The binder covered a surface of a Paenibacillaceae glutaredoxin made up of a helical stretch and the loops beside it, where nonpolar side chains lay among polar and charged ones. The binder was a 126-residue nanobody (VHH).

Target sequence: MTLSAKVEVFVDGSPRCEDVVRQVKELACSKCEVIVYNLNDPISIANMANKASDYGIENFPAVTINGKLVEIDKLKNVKASHS

Starting binder sequence: DVQLVESGGGLVQAGGSLRLSCAASGFTFSKADMYWGRQAPGKGREWVSGITGRTGTIAYASSVKGRFTISRDNAKNTLYLQMNNLKPEDTALYYCVKVAFERNPDGSYSFKGIYWGQGTQVTVSS

All structures and effects on binding were computed, not measured. Residues were numbered sequentially along each chain, not by an antibody scheme. Each round edited the baseline, the best design up to that point. Edited residues belonged to the binder, and the residues they contacted to the target.

## Round 1

V99S changed a CDR3 valine that rested against I45 and A49 of the target helix. The variant was predicted to bind far worse. No reliable complex emerged, probably because the small, polar serine could not cover this nonpolar patch.

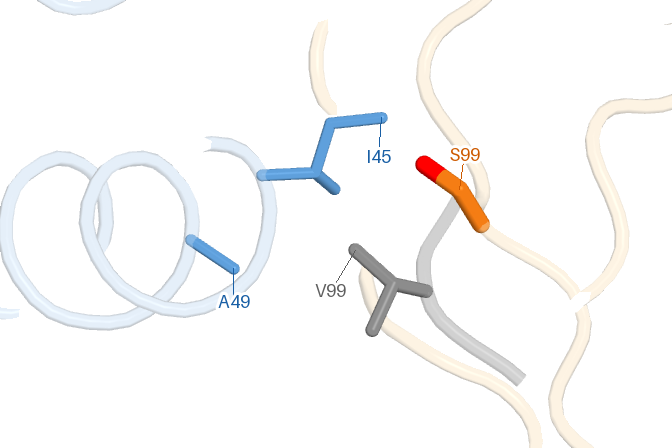
V99S near target I45 and A49, with the old side chain in gray, the new one in orange and target residues in blue. Here and below, any dashes link polar atoms that lie close in one sampled model; the description keeps to bonds found in a majority of the models.

## Round 2

T52N replaced a CDR2 threonine lying against P42 and I45. The edit was computed to be unfavorable for binding. Asparagine hydrogen-bonded to the L39 backbone and touched N40 and P42, but left I45, while binder Y35 lost A46. The new bond apparently did not repay the lost packing.

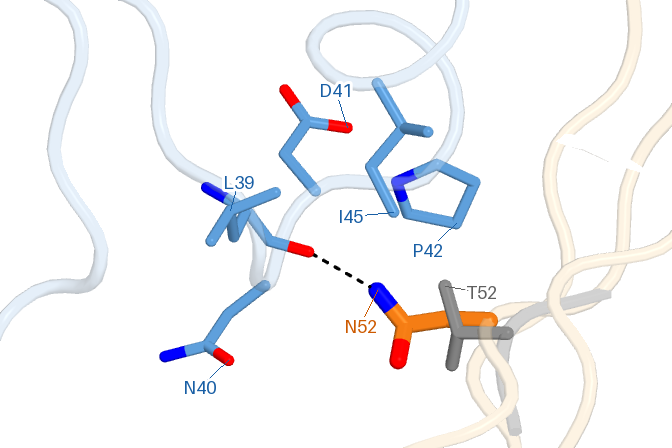
T52N near target L39, N40, P42 and I45.

## Round 3

F111E removed a CDR3 ring that contacted A49, A52 and F60, at a position whose backbone hydrogen-bonded to that of E58. The edit greatly loosened the predicted grip. The complex could not be modelled with confidence; glutamate presumably brought a negative charge into a nonpolar site close to target E58.

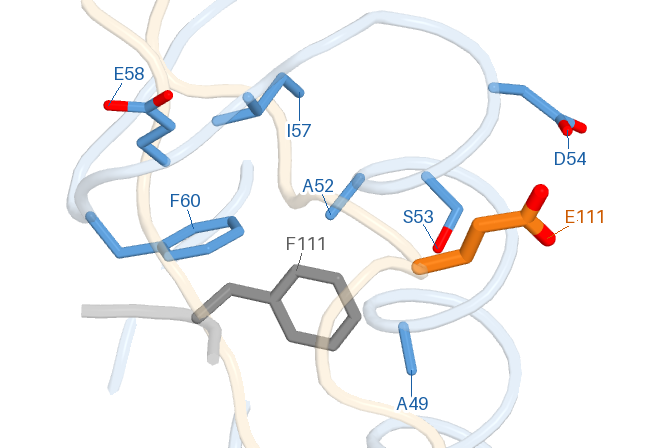
F111E laid onto the earlier design's pose, near target A49, A52, E58 and F60.

## Round 4

T52V, F101I and S108Y were made together. T52 touched P42 and I45; in CDR3, F101 spanned L39, I45, M48, A49 and F60, and S108 grazed R16, F60 and P61. The combination was predicted to favor complex formation and became the baseline.

V52 kept the threonine's partners, I101 retained only L39 and F60, and Y108 settled against R16 and P61. Binder Y109 also gained side-chain contact with F60. A less polar position 52 or a larger position 108 could have helped, but their contributions were not separated.

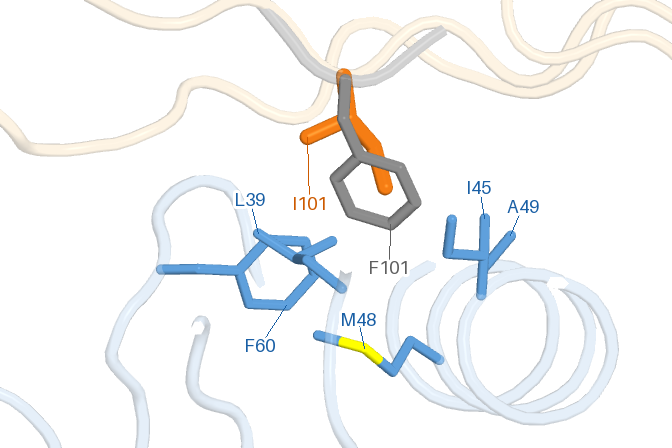
F101I near target L39, I45, M48, A49 and F60.

## Round 5

R54Y, Y109K and S110D were combined. In CDR2, R54 skimmed L39. In CDR3, Y109 lay against D12, L39 and F60, pairing with the F60 backbone, and S110 lightly touched E58 and N59. In short, the prediction was much worse. No dependable pose was found. Lysine beside nonpolar residues and aspartate near E58 were both plausible causes.

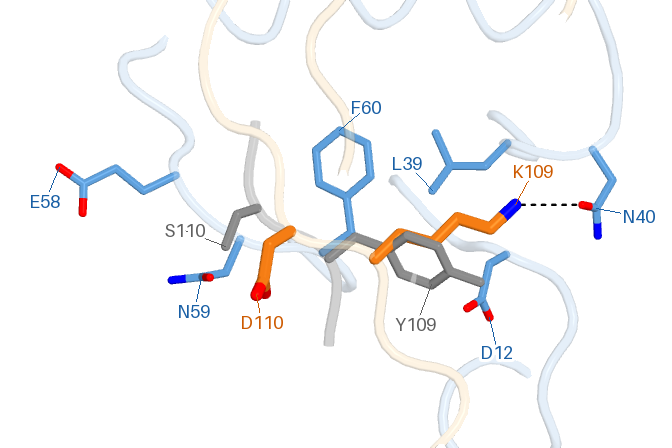
Y109K and S110D near target D12, L39, E58, N59 and F60.

## Round 6

I114T shortened a CDR3 side chain that leaned on A49. The variant was expected to bind worse. Threonine scarcely reached A49, and the binder's framework residue W47 lost contact with N50, suggesting weaker packing along the helix.

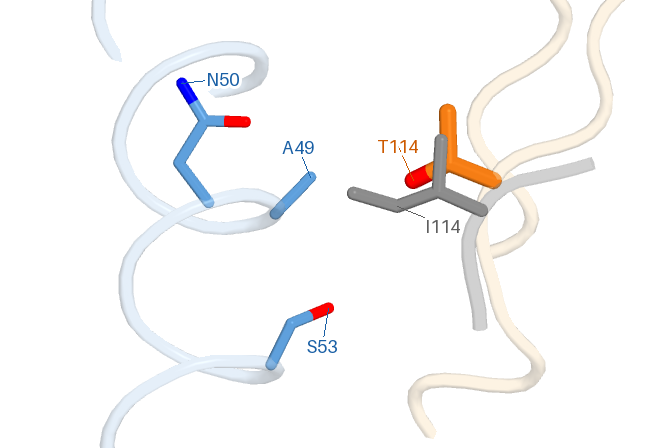
I114T near target A49, N50 and S53.

## Round 7

D33N in CDR1, I58T in CDR2 and F111I were introduced together. D33 and I58 only brushed I45 and P42, respectively, whereas F111 contacted A49, A52, S53, E58 and F60. The set was computed to be strongly unfavorable. It gave no trustworthy pose; loss of the well-packed ring was the likeliest cause, though this was not isolated.

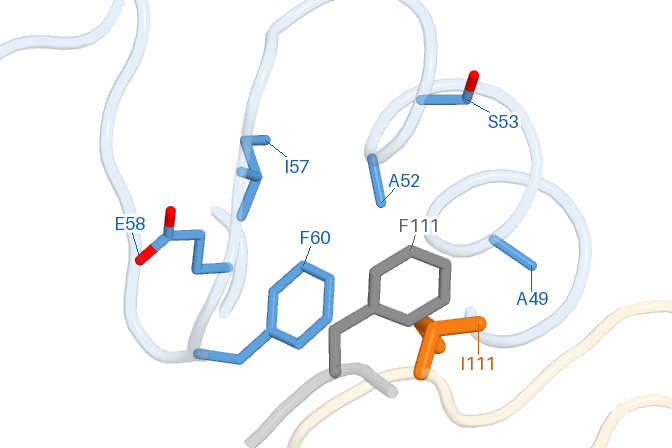
F111I near target A49, A52, E58 and F60.

## Round 8

I101F and Y108S restored two starting residues, accompanied by I114T. I101 touched L39 and F60, Y108 touched R16 and P61, and I114 touched A49. The predicted grip was essentially unchanged, and the baseline was kept.

F101 regained I45, M48 and A49, while S108 and T114 made only marginal contacts. Elsewhere, binder V52 gained D41 and several other contacts disappeared. Gains may have offset losses, but the contacts did not explain why I114T was tolerated here and costly alone.

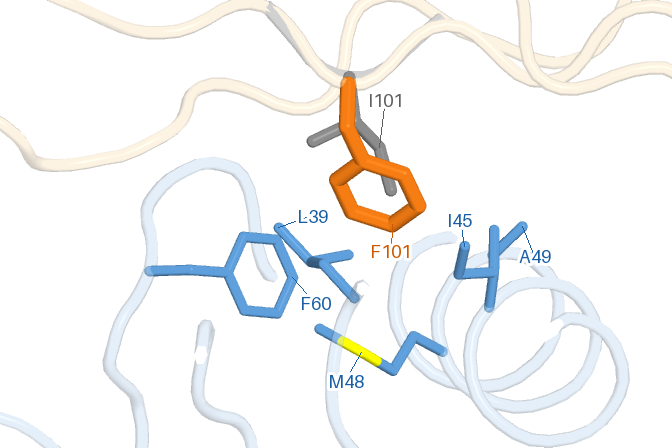
I101F near target L39, I45, M48, A49 and F60.

## Round 9

Y109R replaced the tyrosine lying against D12, L39 and F60. The edit was predicted to strongly disfavor complex formation. No reliable pose was obtained. Although arginine could in principle pair with D12, this site seemed to require an uncharged side chain beside L39 and F60, consistent with round 5.

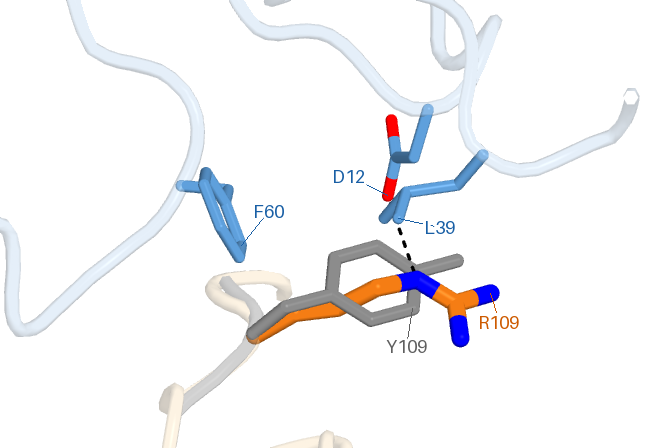
Y109R near target D12, L39 and F60.

## Round 10

F111V substituted a small branched side chain for the ring contacting A49, A52, S53, E58 and F60. The computed verdict was far worse. Valine kept only F60, and the backbone bond to E58 disappeared. Nonpolar character alone was apparently insufficient without the ring's reach.

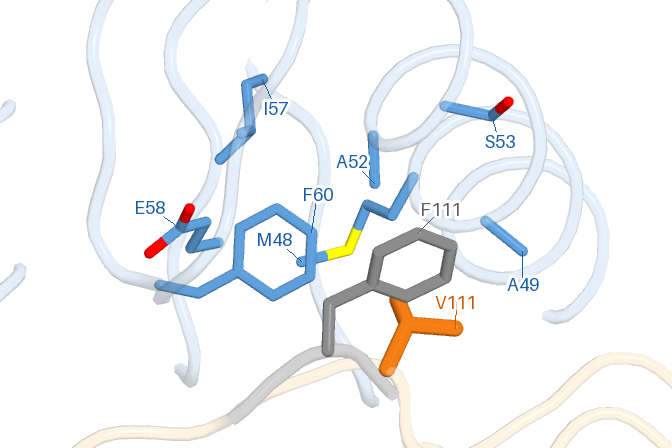
F111V near target A49, A52, S53, E58 and F60.

## Round 11

F111Y added a hydroxyl to the same ring, between target A49, A52, S53, E58 and F60. The variant was predicted to bind better and became the baseline.

Y111 touched M48, A52, E58 and F60 and preserved the backbone bond. Binder D33 gained I45 and V52 gained N40 and D41, while binder W47, Y109 and I114 each lost a contact. Retaining the ring probably preserved the fit, but no hydroxyl hydrogen bond appeared to explain the gain.

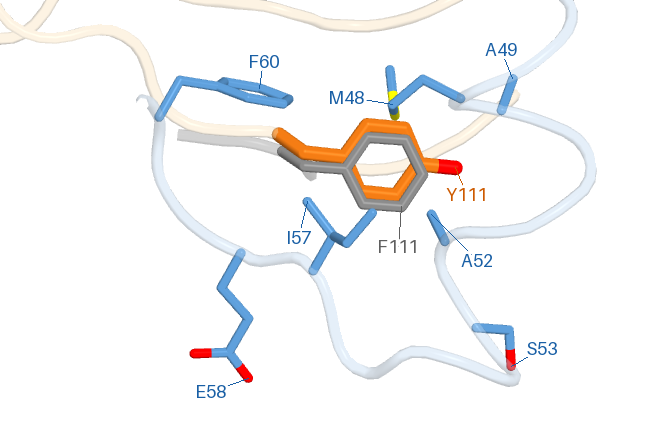
F111Y near target M48, A52, E58 and F60.

## Round 12

D33F, Y35V and T57Y altered CDR1 and CDR2. D33 touched I45 and T57 touched P42, while Y35 covered P42, I45 and A46 and hydrogen-bonded to the P42 backbone. The set was predicted to be highly unfavorable.

F33 still met I45 and Y57 reached D41 and P42, but V35 kept only A46, and binder V52 lost most of its partners. New hydrogen bonds elsewhere evidently did not compensate. Removal of Y35 was a plausible cause, although either added ring might also have disturbed the fit.

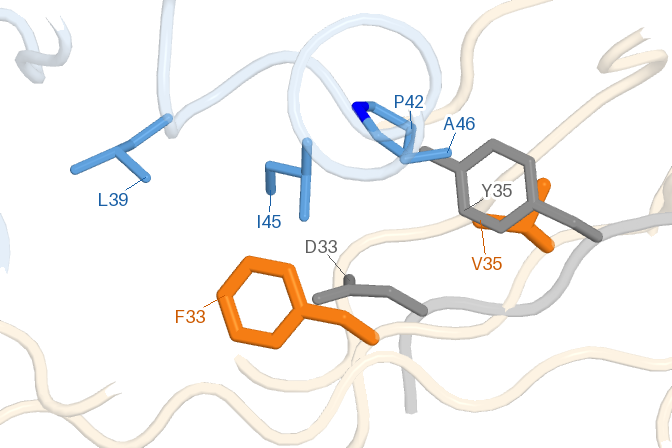
Y35V and D33F near target P42, I45 and A46.

## Round 13

Y35F, V52D and Y109F were applied together. Y35 covered P42, I45 and A46 and bonded to the P42 backbone; V52 touched N40, D41, P42 and I45; and Y109 touched D12 and F60. The modelled grip loosened sharply.

F35 kept its packing but lacked the hydrogen bond, D52 made only glancing contacts, and binder I101 lost I45 and M48. F109 added V11, L39 and M48. The missing hydroxyl at 35, or a negative charge near target D41, may have outweighed that extra packing.

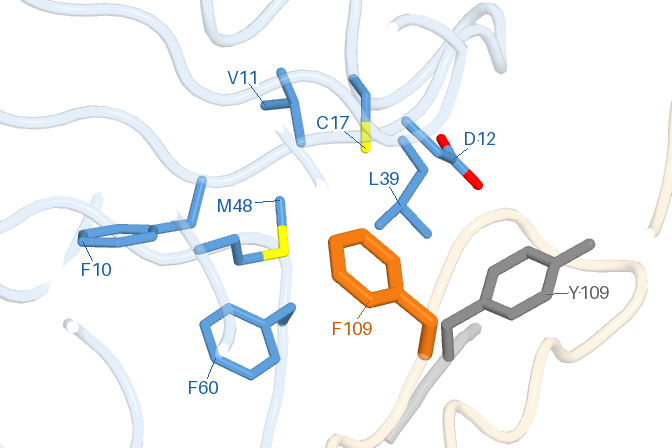
Y109F near target V11, D12, L39, M48 and F60.

## Round 14

Y109L exchanged the ring touching D12 and F60 for an aliphatic side chain. The edit was predicted to favor complex formation and was carried into the baseline.

Leucine kept both partners and the F60 backbone bond, and added L39. Binder R103 formed a salt bridge with target D12 and binder W47 regained N50, although binder D33 and V52 lost some contacts. The compact, nonpolar side chain may have fitted L39 and F60 while leaving D12 accessible.

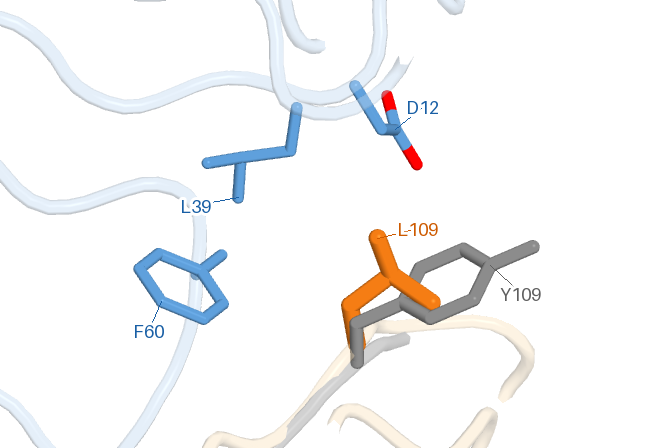
Y109L near target D12, L39 and F60.

## Round 15

V52T, I101F and Y108S reversed the edits of round 4. V52 now touched D41 and P42, I101 touched I45 and M48, and Y108 lay against R16 and P61, hydrogen-bonding to R16. Overall, the prediction was much worse.

T52 kept only P42, F101 contacted L39, I45 and F60, and S108 hardly reached the target. Binder W47 and R54 lost hydrogen bonds to N50 and N40, though Y111 gained one to S53. This supported the three edits of round 4 as a group, without showing which mattered most.

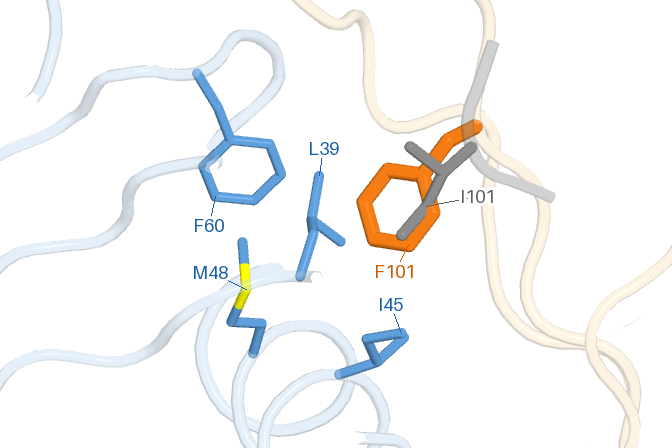
I101F near target L39, I45, M48 and F60.

## Round 16

D33H enlarged a CDR1 residue that only grazed I45. The variant was predicted to bind far worse. Histidine contacted L39 and I45, but binder Y35 lost its packing against P42 and I45 and its hydrogen bond. The ring probably displaced this more valuable neighbor.

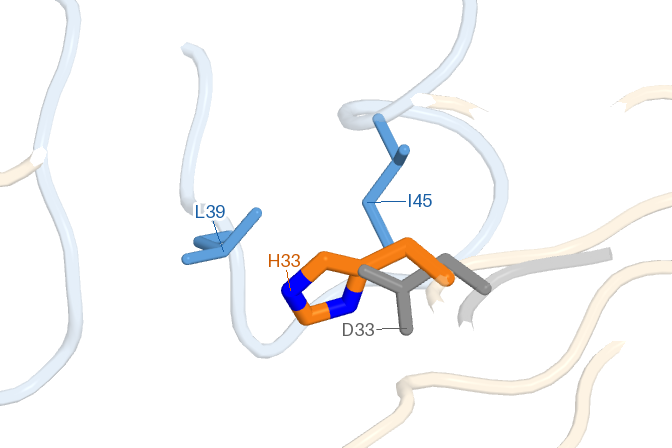
D33H near target L39 and I45.

## Final design and target preferences

The best design was that of round 14, carrying T52V, F101I, S108Y, Y109L and F111Y. It was predicted to bind far better than the start, with a confidently modelled interface.

Final binder sequence: DVQLVESGGGLVQAGGSLRLSCAASGFTFSKADMYWGRQAPGKGREWVSGIVGRTGTIAYASSVKGRFTISRDNAKNTLYLQMNNLKPEDTALYYCVKVAIERNPDGYLSYKGIYWGQGTQVTVSS

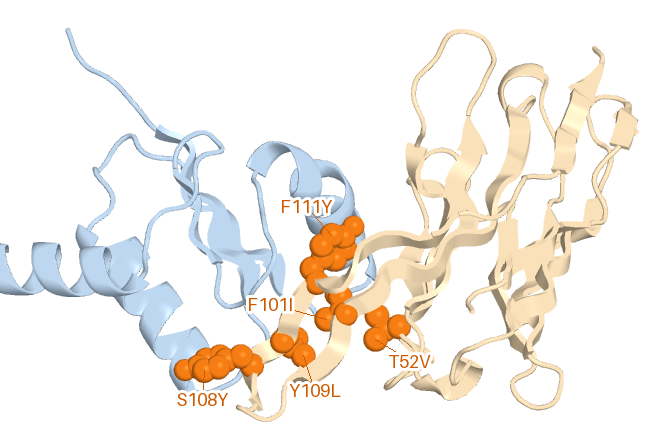
The final complex, with the target in pale blue, the binder in pale orange and side chains differing from the start as orange spheres.

The predictions favored nonpolar coverage of the target helix together with backbone pairing between CDR3 and target E58 and F60. Binder position 111 preferred an aromatic ring, tyrosine over phenylalanine, and position 109 preferred leucine against target L39 and F60. On the helix, the favored arrangement had binder V99 against I45 and A49, and binder Y35 packed on P42, I45 and A46 with its hydrogen bond intact. Binder V52, I101 and Y108 were supported as a set, and the binder's W47, R54, R103 and S110 supplied further polar contacts.

The predictions argued against charged residues at binder positions 109 and 111, small branched ones at 111, serine at 99, asparagine at 52 and, less consistently, threonine at 114. They also disfavored bulk at 33, where new contacts came at the expense of binder Y35.